# Shaping a minibinder for a phage head closure protein

The target is a phage head closure protein from Clostridium: MRLKVNPGEFRHPIIIERCSNNEKEVDDDNIPIKRWEVLIEPRAKITNTTGKEFIALLGETSKVTTKFTIRAPRKIKISKKDRILYKDLYYNIKHLNDIMELGILLEIIGEVIE

The starting design is an 83-residue minibinder: SNLSEEEKEAMKKFLKDALNETNDIHSESEAALNEEEKEIREEGGGSEEGKEELKEIKKEKFKAEMFFMRRLLKLIQALAALQ

Predicted complex (target, then binder):
């Protein structure tokens, strides 16, 4: 039974970026320059999954993690190689979960880089 | 073999937690689909592309509703069998 409706829970704009590699562009050490380009800019529901929950499972303090829940993109498949920019912080994508395998909600566990 | 009373109570708790989780995910899925529908309508839902996107969301809402109804029924039936 559903007791409440919270319109607009998916209201936090985030940026998901994908790294492209142009082998012809190199730095001074002849290493290919990596470029991060915007893949999509969805609106997300954000829940902090702090180390407290992780400590209860593993007995360790971990880096700050954040759970981003978005409407599953229709034409783009997000992967662990992508990263999230939110409020000037970058997050590595640690886990992706298609909630109940419905193709409606994508749950992303991000670990802050900075 | 038959379940002990302790096993029955543990299973009831698991099923009740599953019911709550299912209802929460149903609500979140509905909110996400409603928000996407709103964005499509604001960006020009009268265009041919917008009309097709709205049809797809309506199909997704119906499919999701059928899935959640079926899952809730199974969970309720399992709880009833334990009582």
């Amino acid at each position: 039974m559903r007791l409440k409706v919270n319109p607009g829970e998916f209201r936090h704009p985030i940026i998901i970026e994908r790294c492209s590699n142009n082998e012809k562009e190199v730095d001074d050490d002849n290493i290919p320059i990596k470029r991060w380009e915007v893949l999509i800019e969805p609106r997300a529901k954000i829940t902090n999954t702090t180390g407290k929950e992780f400590i209860a499972l593993l007995g360790e303090t971990s880096k700050v993690t954040t759970k981003f829940t978005i409407r599953a993109p229709r034409k783009i498949k997000i992967s662990k190689k992508d990263r999230i920019l939110y409020k000037d912080l970058y997050y590595n994508i640690k886990h992706l979960n298609d909630i109940m395998e419905l193709g409606i909600l994508l749950e992303i566990i991000g670990e802050v880089i900075e | 073999s038959n379940l002990s009373e302790e096993e029955k109570e543990a299973m009831k708790k698991f099923l009740k937690d599953a019911l709550n989780e299912t209802n929460d995910i149903h609500s979140e899925s509905e909110a996400a689909l409603n928000e996407e529908e709103k964005e499509i309508r604001e960006e020009g839902g009268g265009s041919e592309e917008g009309k097709e996107e709205l049809k797809e969301i309506k199909k997704e809402k119906f499919k999701a509703e059928m899935f959640f109804m079926r899952r809730l029924l199974k969970l309720i039936q399992a709880l009833a069998a334990l009582q």

The target site combines hydrophobic side chains (Phe10, Ile99, Met100, Leu102, Ile104, Leu105) with positive ones (Lys45, Arg71, Arg74, Lys75). Two binder helices lie against it.

Nothing here is measured in a lab: every structure and outcome is a computed prediction. Each binder mutant is compared with the reference, the best design so far, and its changes carry forward only if it becomes the new reference. Below, residues belong to the binder unless marked as the target's.

## Around the target's arginines

What happens with Glu21 to Arg, Glu53 to Asp and Glu60 to Gln?

Result: Predicted binding is stronger, and this becomes the reference. On helix 2, position 60 trades salt bridges with target Arg71 and Arg74 for hydrogen bonds to target Arg74 and the backbone of target Gly103. An amide can both donate and accept, which may suit this spot. Glu39 and Glu49 also gain salt bridges, so the credit is uncertain.

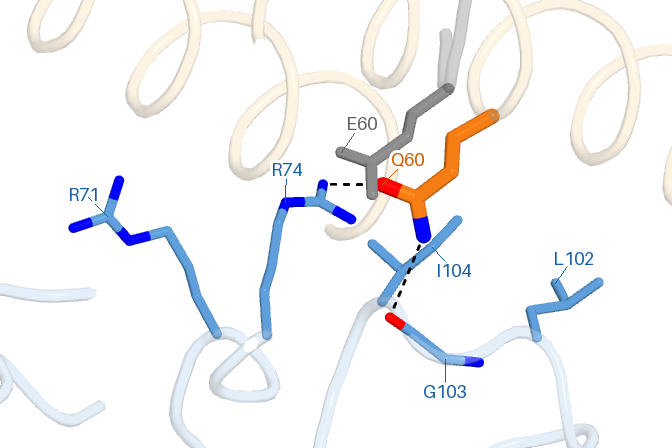
Glu60 to Gln near target Arg71, Arg74 and Gly103, with the old side chain gray, the new orange and target residues blue. Here and below, any dashes link polar atoms that lie close in one sampled model; the discussion ignores those that don't recur across predictions.

How about Ala32 to Pro, Glu35 to Ile and Glu39 to Pro?

Result: The mutant is predicted to bind far worse and cannot be reliably placed. In the reference, Ala32 rests against target Arg71 while Glu39 pairs with its charge. Two prolines probably distort this stretch of helix 1.

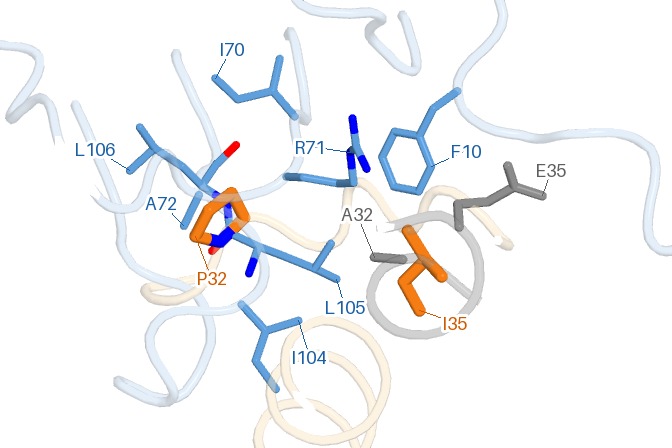
Ala32 to Pro and Glu35 to Ile, overlaid on the reference pose near target Phe10 and Arg71.

What do Ser27 to Asp, Gln60 to His and Phe67 to Tyr do?

Result: They are expected to hurt. His60 lies against target Arg74 but loses glutamine's hydrogen bonds, the likeliest cost. Tyr67 keeps phenylalanine's partners, target Met100 and Leu102, and position 27 has no lasting contact either way.

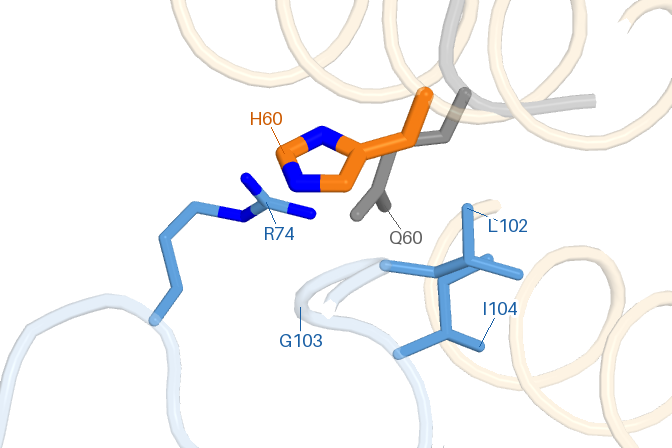
Gln60 to His beside target Arg74 and Gly103.

## Helix 1 and the hydrophobic patch

What follows from Ser29 to Trp, Leu33 to Met and Ile57 to Gln?

Result: Predicted binding is much weaker, with no trustworthy arrangement of the complex. Ser29 and Leu33 both meet target Ile104 in the reference, and tryptophan may be too large for serine's space.

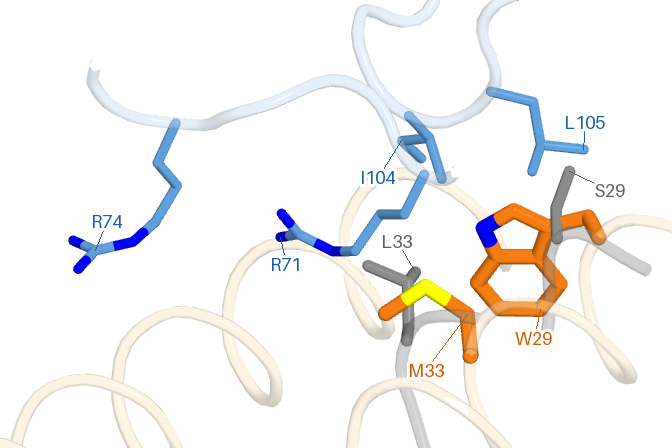
Ser29 to Trp and Leu33 to Met near target Ile104 and Leu105.

How do Asp24 to Asn, Ile25 to Val and Ala32 to Val fare?

Result: This is expected to be a stronger binder and becomes the reference. Where alanine meets only target Arg71, Val32 also reaches target Phe10 and Leu105, plausibly filling a hydrophobic gap. Val25 retains target Ile99 and Met100, while position 24 stays unengaged.

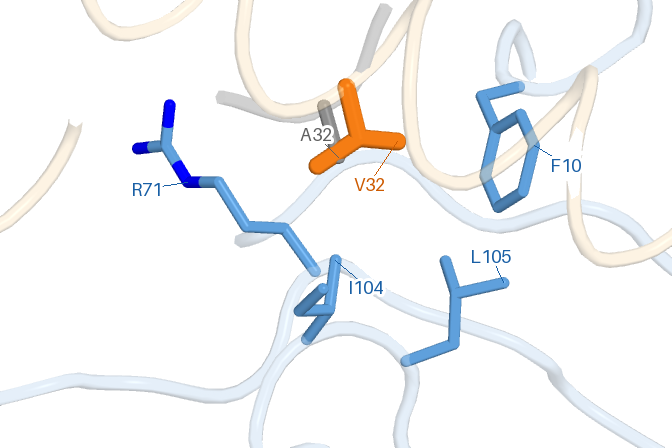
Ala32 to Val among target Phe10, Arg71 and Leu105.

What about Ser29 to Val, Leu33 to Trp and the binder's own Arg71 to Leu?

Result: Together they are predicted to be very damaging. Each position keeps its partner and Val29 adds target Leu105, but Val32 loses target Phe10 and Leu105. Bulky Trp33, against target Ile104, may lever its neighbour away.

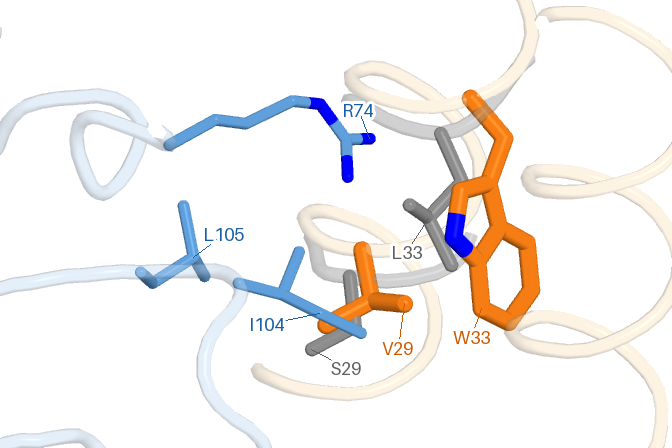
Ser29 to Val and Leu33 to Trp beside target Ile104 and Leu105.

## The acidic side chains and their neighbours

What comes of Glu36 to Lys, Glu39 to Lys and Phe67 to Tyr?

Result: A much weaker binder is expected, and its placement is uncertain. The reference's Glu36 and Glu39 form salt bridges with target Arg74 and Arg71 respectively, so lysines there are probably repelled.

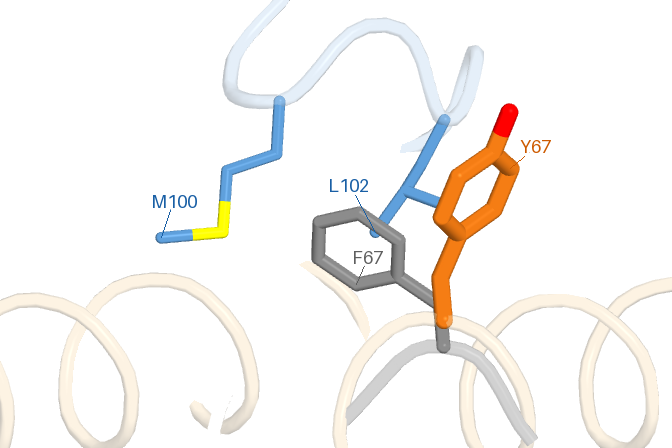
Phe67 to Tyr, overlaid on the reference pose near target Met100 and Leu102.

How does the binder respond to Arg21 to Asp, Glu28 to Gln and Glu43 to Asp?

Result: It is predicted to bind worse. Glu28 lies against target Phe10 and pairs with target Lys45, whereas neutral Gln28 hydrogen bonds to target Glu9 instead. Shortening Glu43 removes a salt bridge to target Lys4. Either loss could matter.

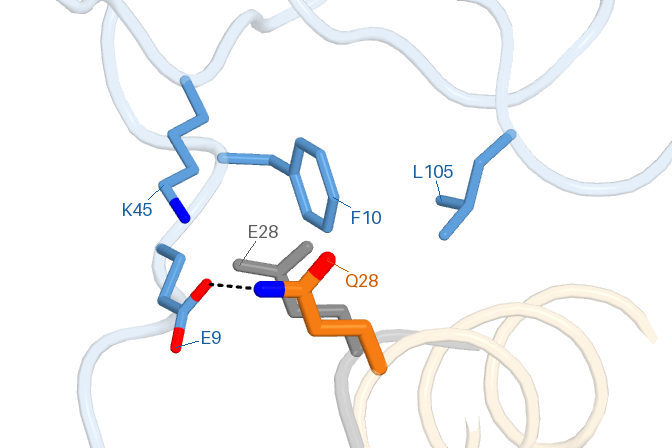
Glu28 to Gln near target Glu9, Phe10 and Lys45.

What is the effect of Ala31 to Tyr, Glu36 to Ala and Ile57 to His?

Result: The changes are predicted to be tolerated, without clear gain, so the reference stays. Tyr31 extends alanine's contact with target Pro7 to target Val5 and Phe10. Meanwhile, target Arg74 loses its salt bridge from position 36 and its hydrogen bond from Gln60. Gains and losses may cancel.

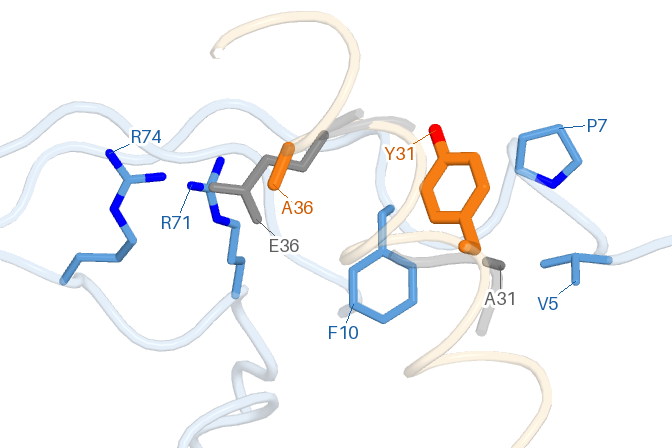
Ala31 to Tyr and Glu36 to Ala near target Pro7, Phe10 and Arg74.

Where do Glu39 to Lys, Gln60 to Asn and Ala64 to Gly lead?

Result: Predicted binding is far weaker, and no dependable complex emerges. Lys39 reverses a charge that pairs with target Arg71, Asn60 may be too short for glutamine's hydrogen bonds, and glycine may loosen helix 2.

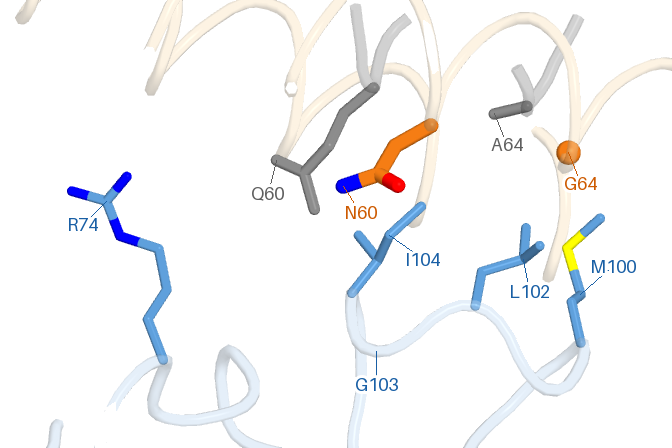
Gln60 to Asn and Ala64 to Gly near target Arg74, Leu102 and Gly103.

What if Glu36 to Lys is paired with Glu39 to Pro?

Result: The pair is expected to hurt greatly, leaving the binding mode unresolved. It removes acids that face target Arg74 and Arg71. Since the Ala36 mutant is tolerated, repulsion from lysine, the missing Glu39 or a kinked helix seems likelier than simple loss of Glu36.

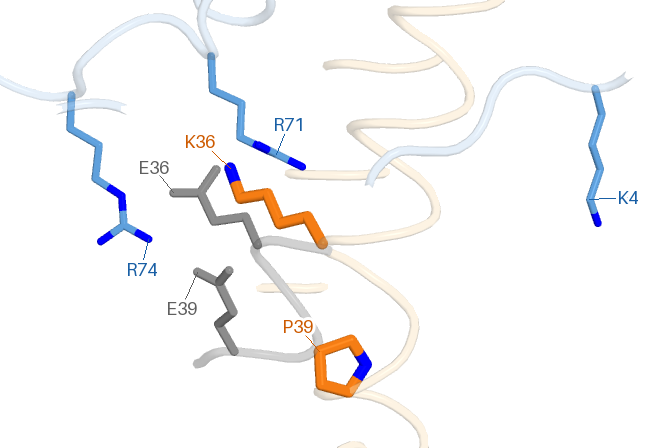
Glu36 to Lys and Glu39 to Pro near target Lys4, Arg71 and Arg74.

## Beside target Ile104

What do Leu19 to Ile and Ser29 to Val bring?

Result: They are predicted to be advantageous, giving a new reference. Position 19 makes no lasting contact, but Val29 covers target Ile104 and Leu105, where polar serine meets only the former. That hydrophobic match probably helps, suggesting the earlier Val29 mutant suffers from its other changes. Salt bridges shift too: Asp53 gains target Arg74, and Glu36 replaces Glu39 at target Arg71.

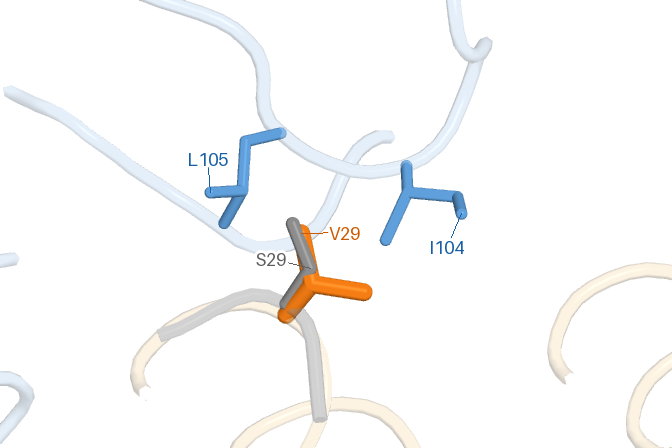
Ser29 to Val beside target Ile104 and Leu105.

How do Leu33 to Glu, Glu43 to Lys and Lys63 to Asn play out?

Result: This is expected to be a weaker binder. Glu33 still meets target Ile104, but puts a charge against a nonpolar surface. Asn63 loses lysine's packing and backbone hydrogen bond with target Leu102. Both may contribute, while position 43 has no partner before or after.

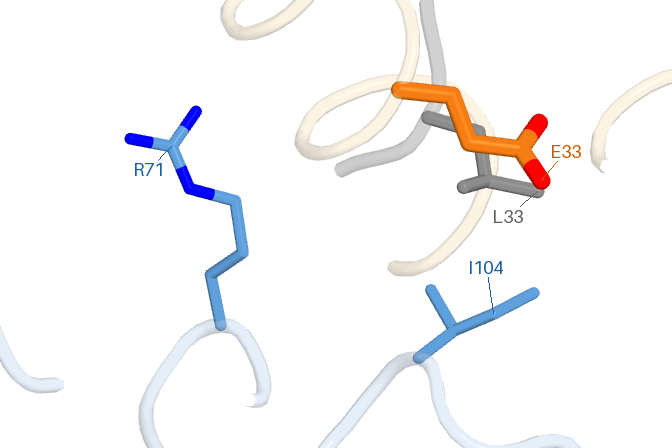
Leu33 to Glu near target Arg71 and Ile104.

## The binder's periphery and helix 2

What happens with Glu6 to Lys and Lys38 to Ala?

Result: The mutant is predicted to bind much worse. Neither position holds a target contact, before or after. On helix 2, Glu56, Ile57 and Lys63 lose interactions, but the contacts do not explain why.

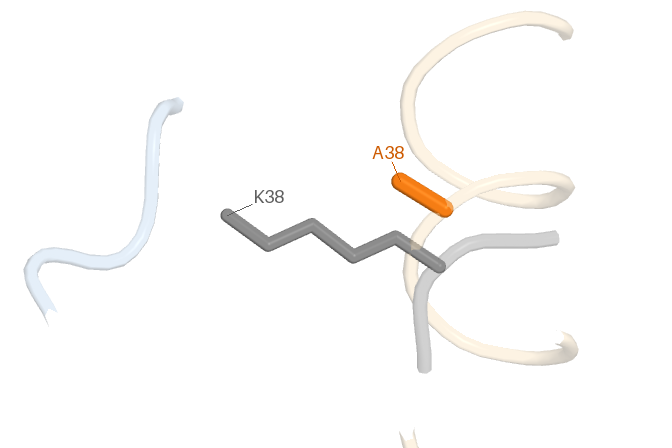
Lys38 to Ala, with no target residue close enough to draw.

What about Glu28 to Gln, Glu36 to Asp and Ala64 to Ile?

Result: Predicted binding is much weaker. Gln28 gives up target Lys45 and Phe10 for target Leu105, and shorter Asp36 keeps target Arg71 but loses target Arg74. Ile64 adds packing against target Leu102 and Ile104, yet Val32 leaves target Phe10 and Leu105, suggesting a shifted fit.

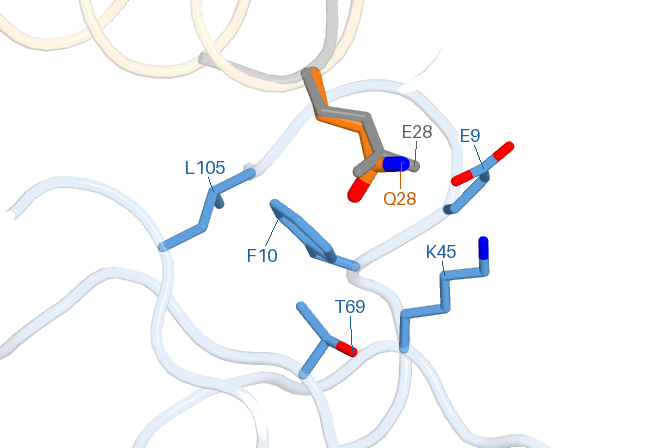
Glu28 to Gln among target Phe10, Lys45 and Leu105.

How do Glu43 to Ile, Glu49 to Trp and Lys63 to Leu fare?

Result: They are predicted to be severely damaging. Trp49 cannot replace the salt bridge to target Lys75, nor Leu63 the hydrogen bond to target Leu102's backbone. Neither finds a new partner, and Asp53 and Glu56 also lose salt bridges. This stretch appears to need polar groups.

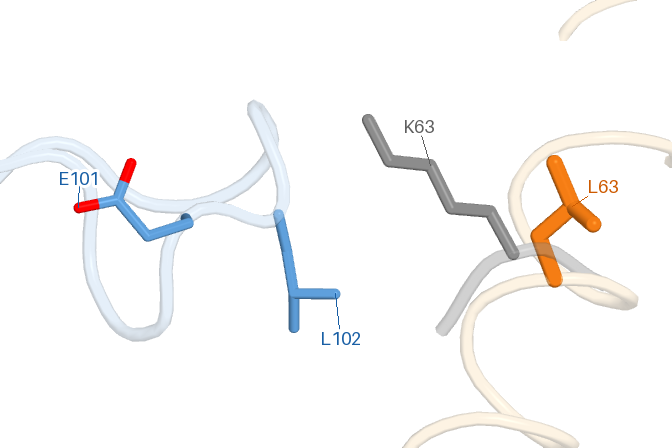
Lys63 to Leu beside target Glu101 and Leu102.

What follows from Glu43 to Ala, Glu49 to Asp and Phe67 to Leu?

Result: A far weaker binder is expected. Asp49 keeps the charge but misses target Lys75, while Leu67 holds target Leu102 and loses target Met100. Reach may matter at both positions, though Asp53 also loses its salt bridges.

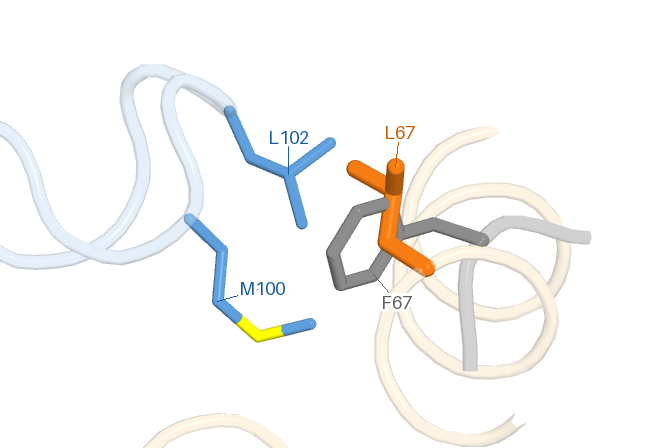
Phe67 to Leu beside target Met100 and Leu102.

What do Ile40 to Gln, Ile57 to Phe and Gln60 to Arg do?

Result: They are expected to hurt badly. Arg60 keeps the backbone hydrogen bond to target Gly103 but brings positive charge near target Arg74, probably repelling it. That target arginine also loses its packing with position 57 and its salt bridge with Glu36.

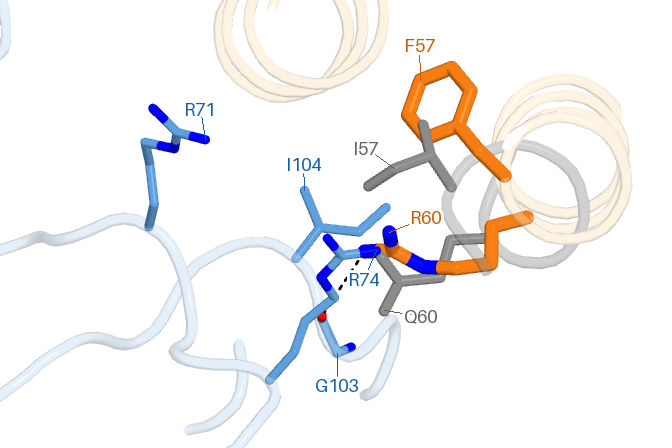
Gln60 to Arg and Ile57 to Phe near target Arg71, Arg74 and Gly103.

## The whole interface

The best design is the reference formed by Leu19 to Ile and Ser29 to Val, which also inherits Arg21, Asn24, Val25, Val32, Asp53 and Gln60. It is predicted to bind far better than the start, with a confidently modelled interface.

Its sequence is: SNLSEEEKEAMKKFLKDAINRTNNVHSEVEAVLNEEEKEIREEGGGSEEGKEDLKEIKKQKFKAEMFFMRRLLKLIQALAALQ

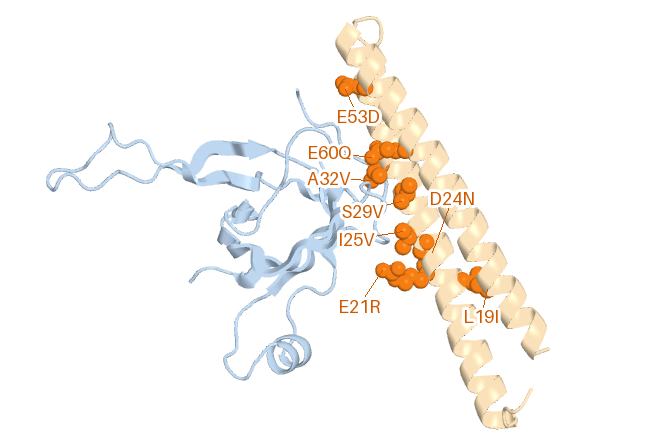
The final complex, with the target pale blue, the binder pale orange and side chains that differ from the start as orange spheres.

On helix 1, the predictions favor modestly sized hydrophobic side chains: Val25 against target Ile99 and Met100, and Val29, Val32 and Leu33 across target Phe10, Ile104 and Leu105. On helix 2, aromatic Phe67 and Phe68 cover target Met100 and Leu102.

Around that core, they favor acids that reach the target's positive charges: Glu28 for target Lys45, Glu36 for target Arg71 and Arg74, and Glu49, Asp53 and Glu56 around target Arg74 and Lys75. Ile57 adds packing there, while Gln60 and Lys63 supply hydrogen bonds to the target's loop backbone.

Because changes come in groups, individual verdicts remain inferences. Still, the predictions argue against prolines in helix 1, tryptophan at 29 or 33, positive charge at 36, 39 or 60, a neutral amide at 28, and shorter side chains at 49, 60, 63 or 67.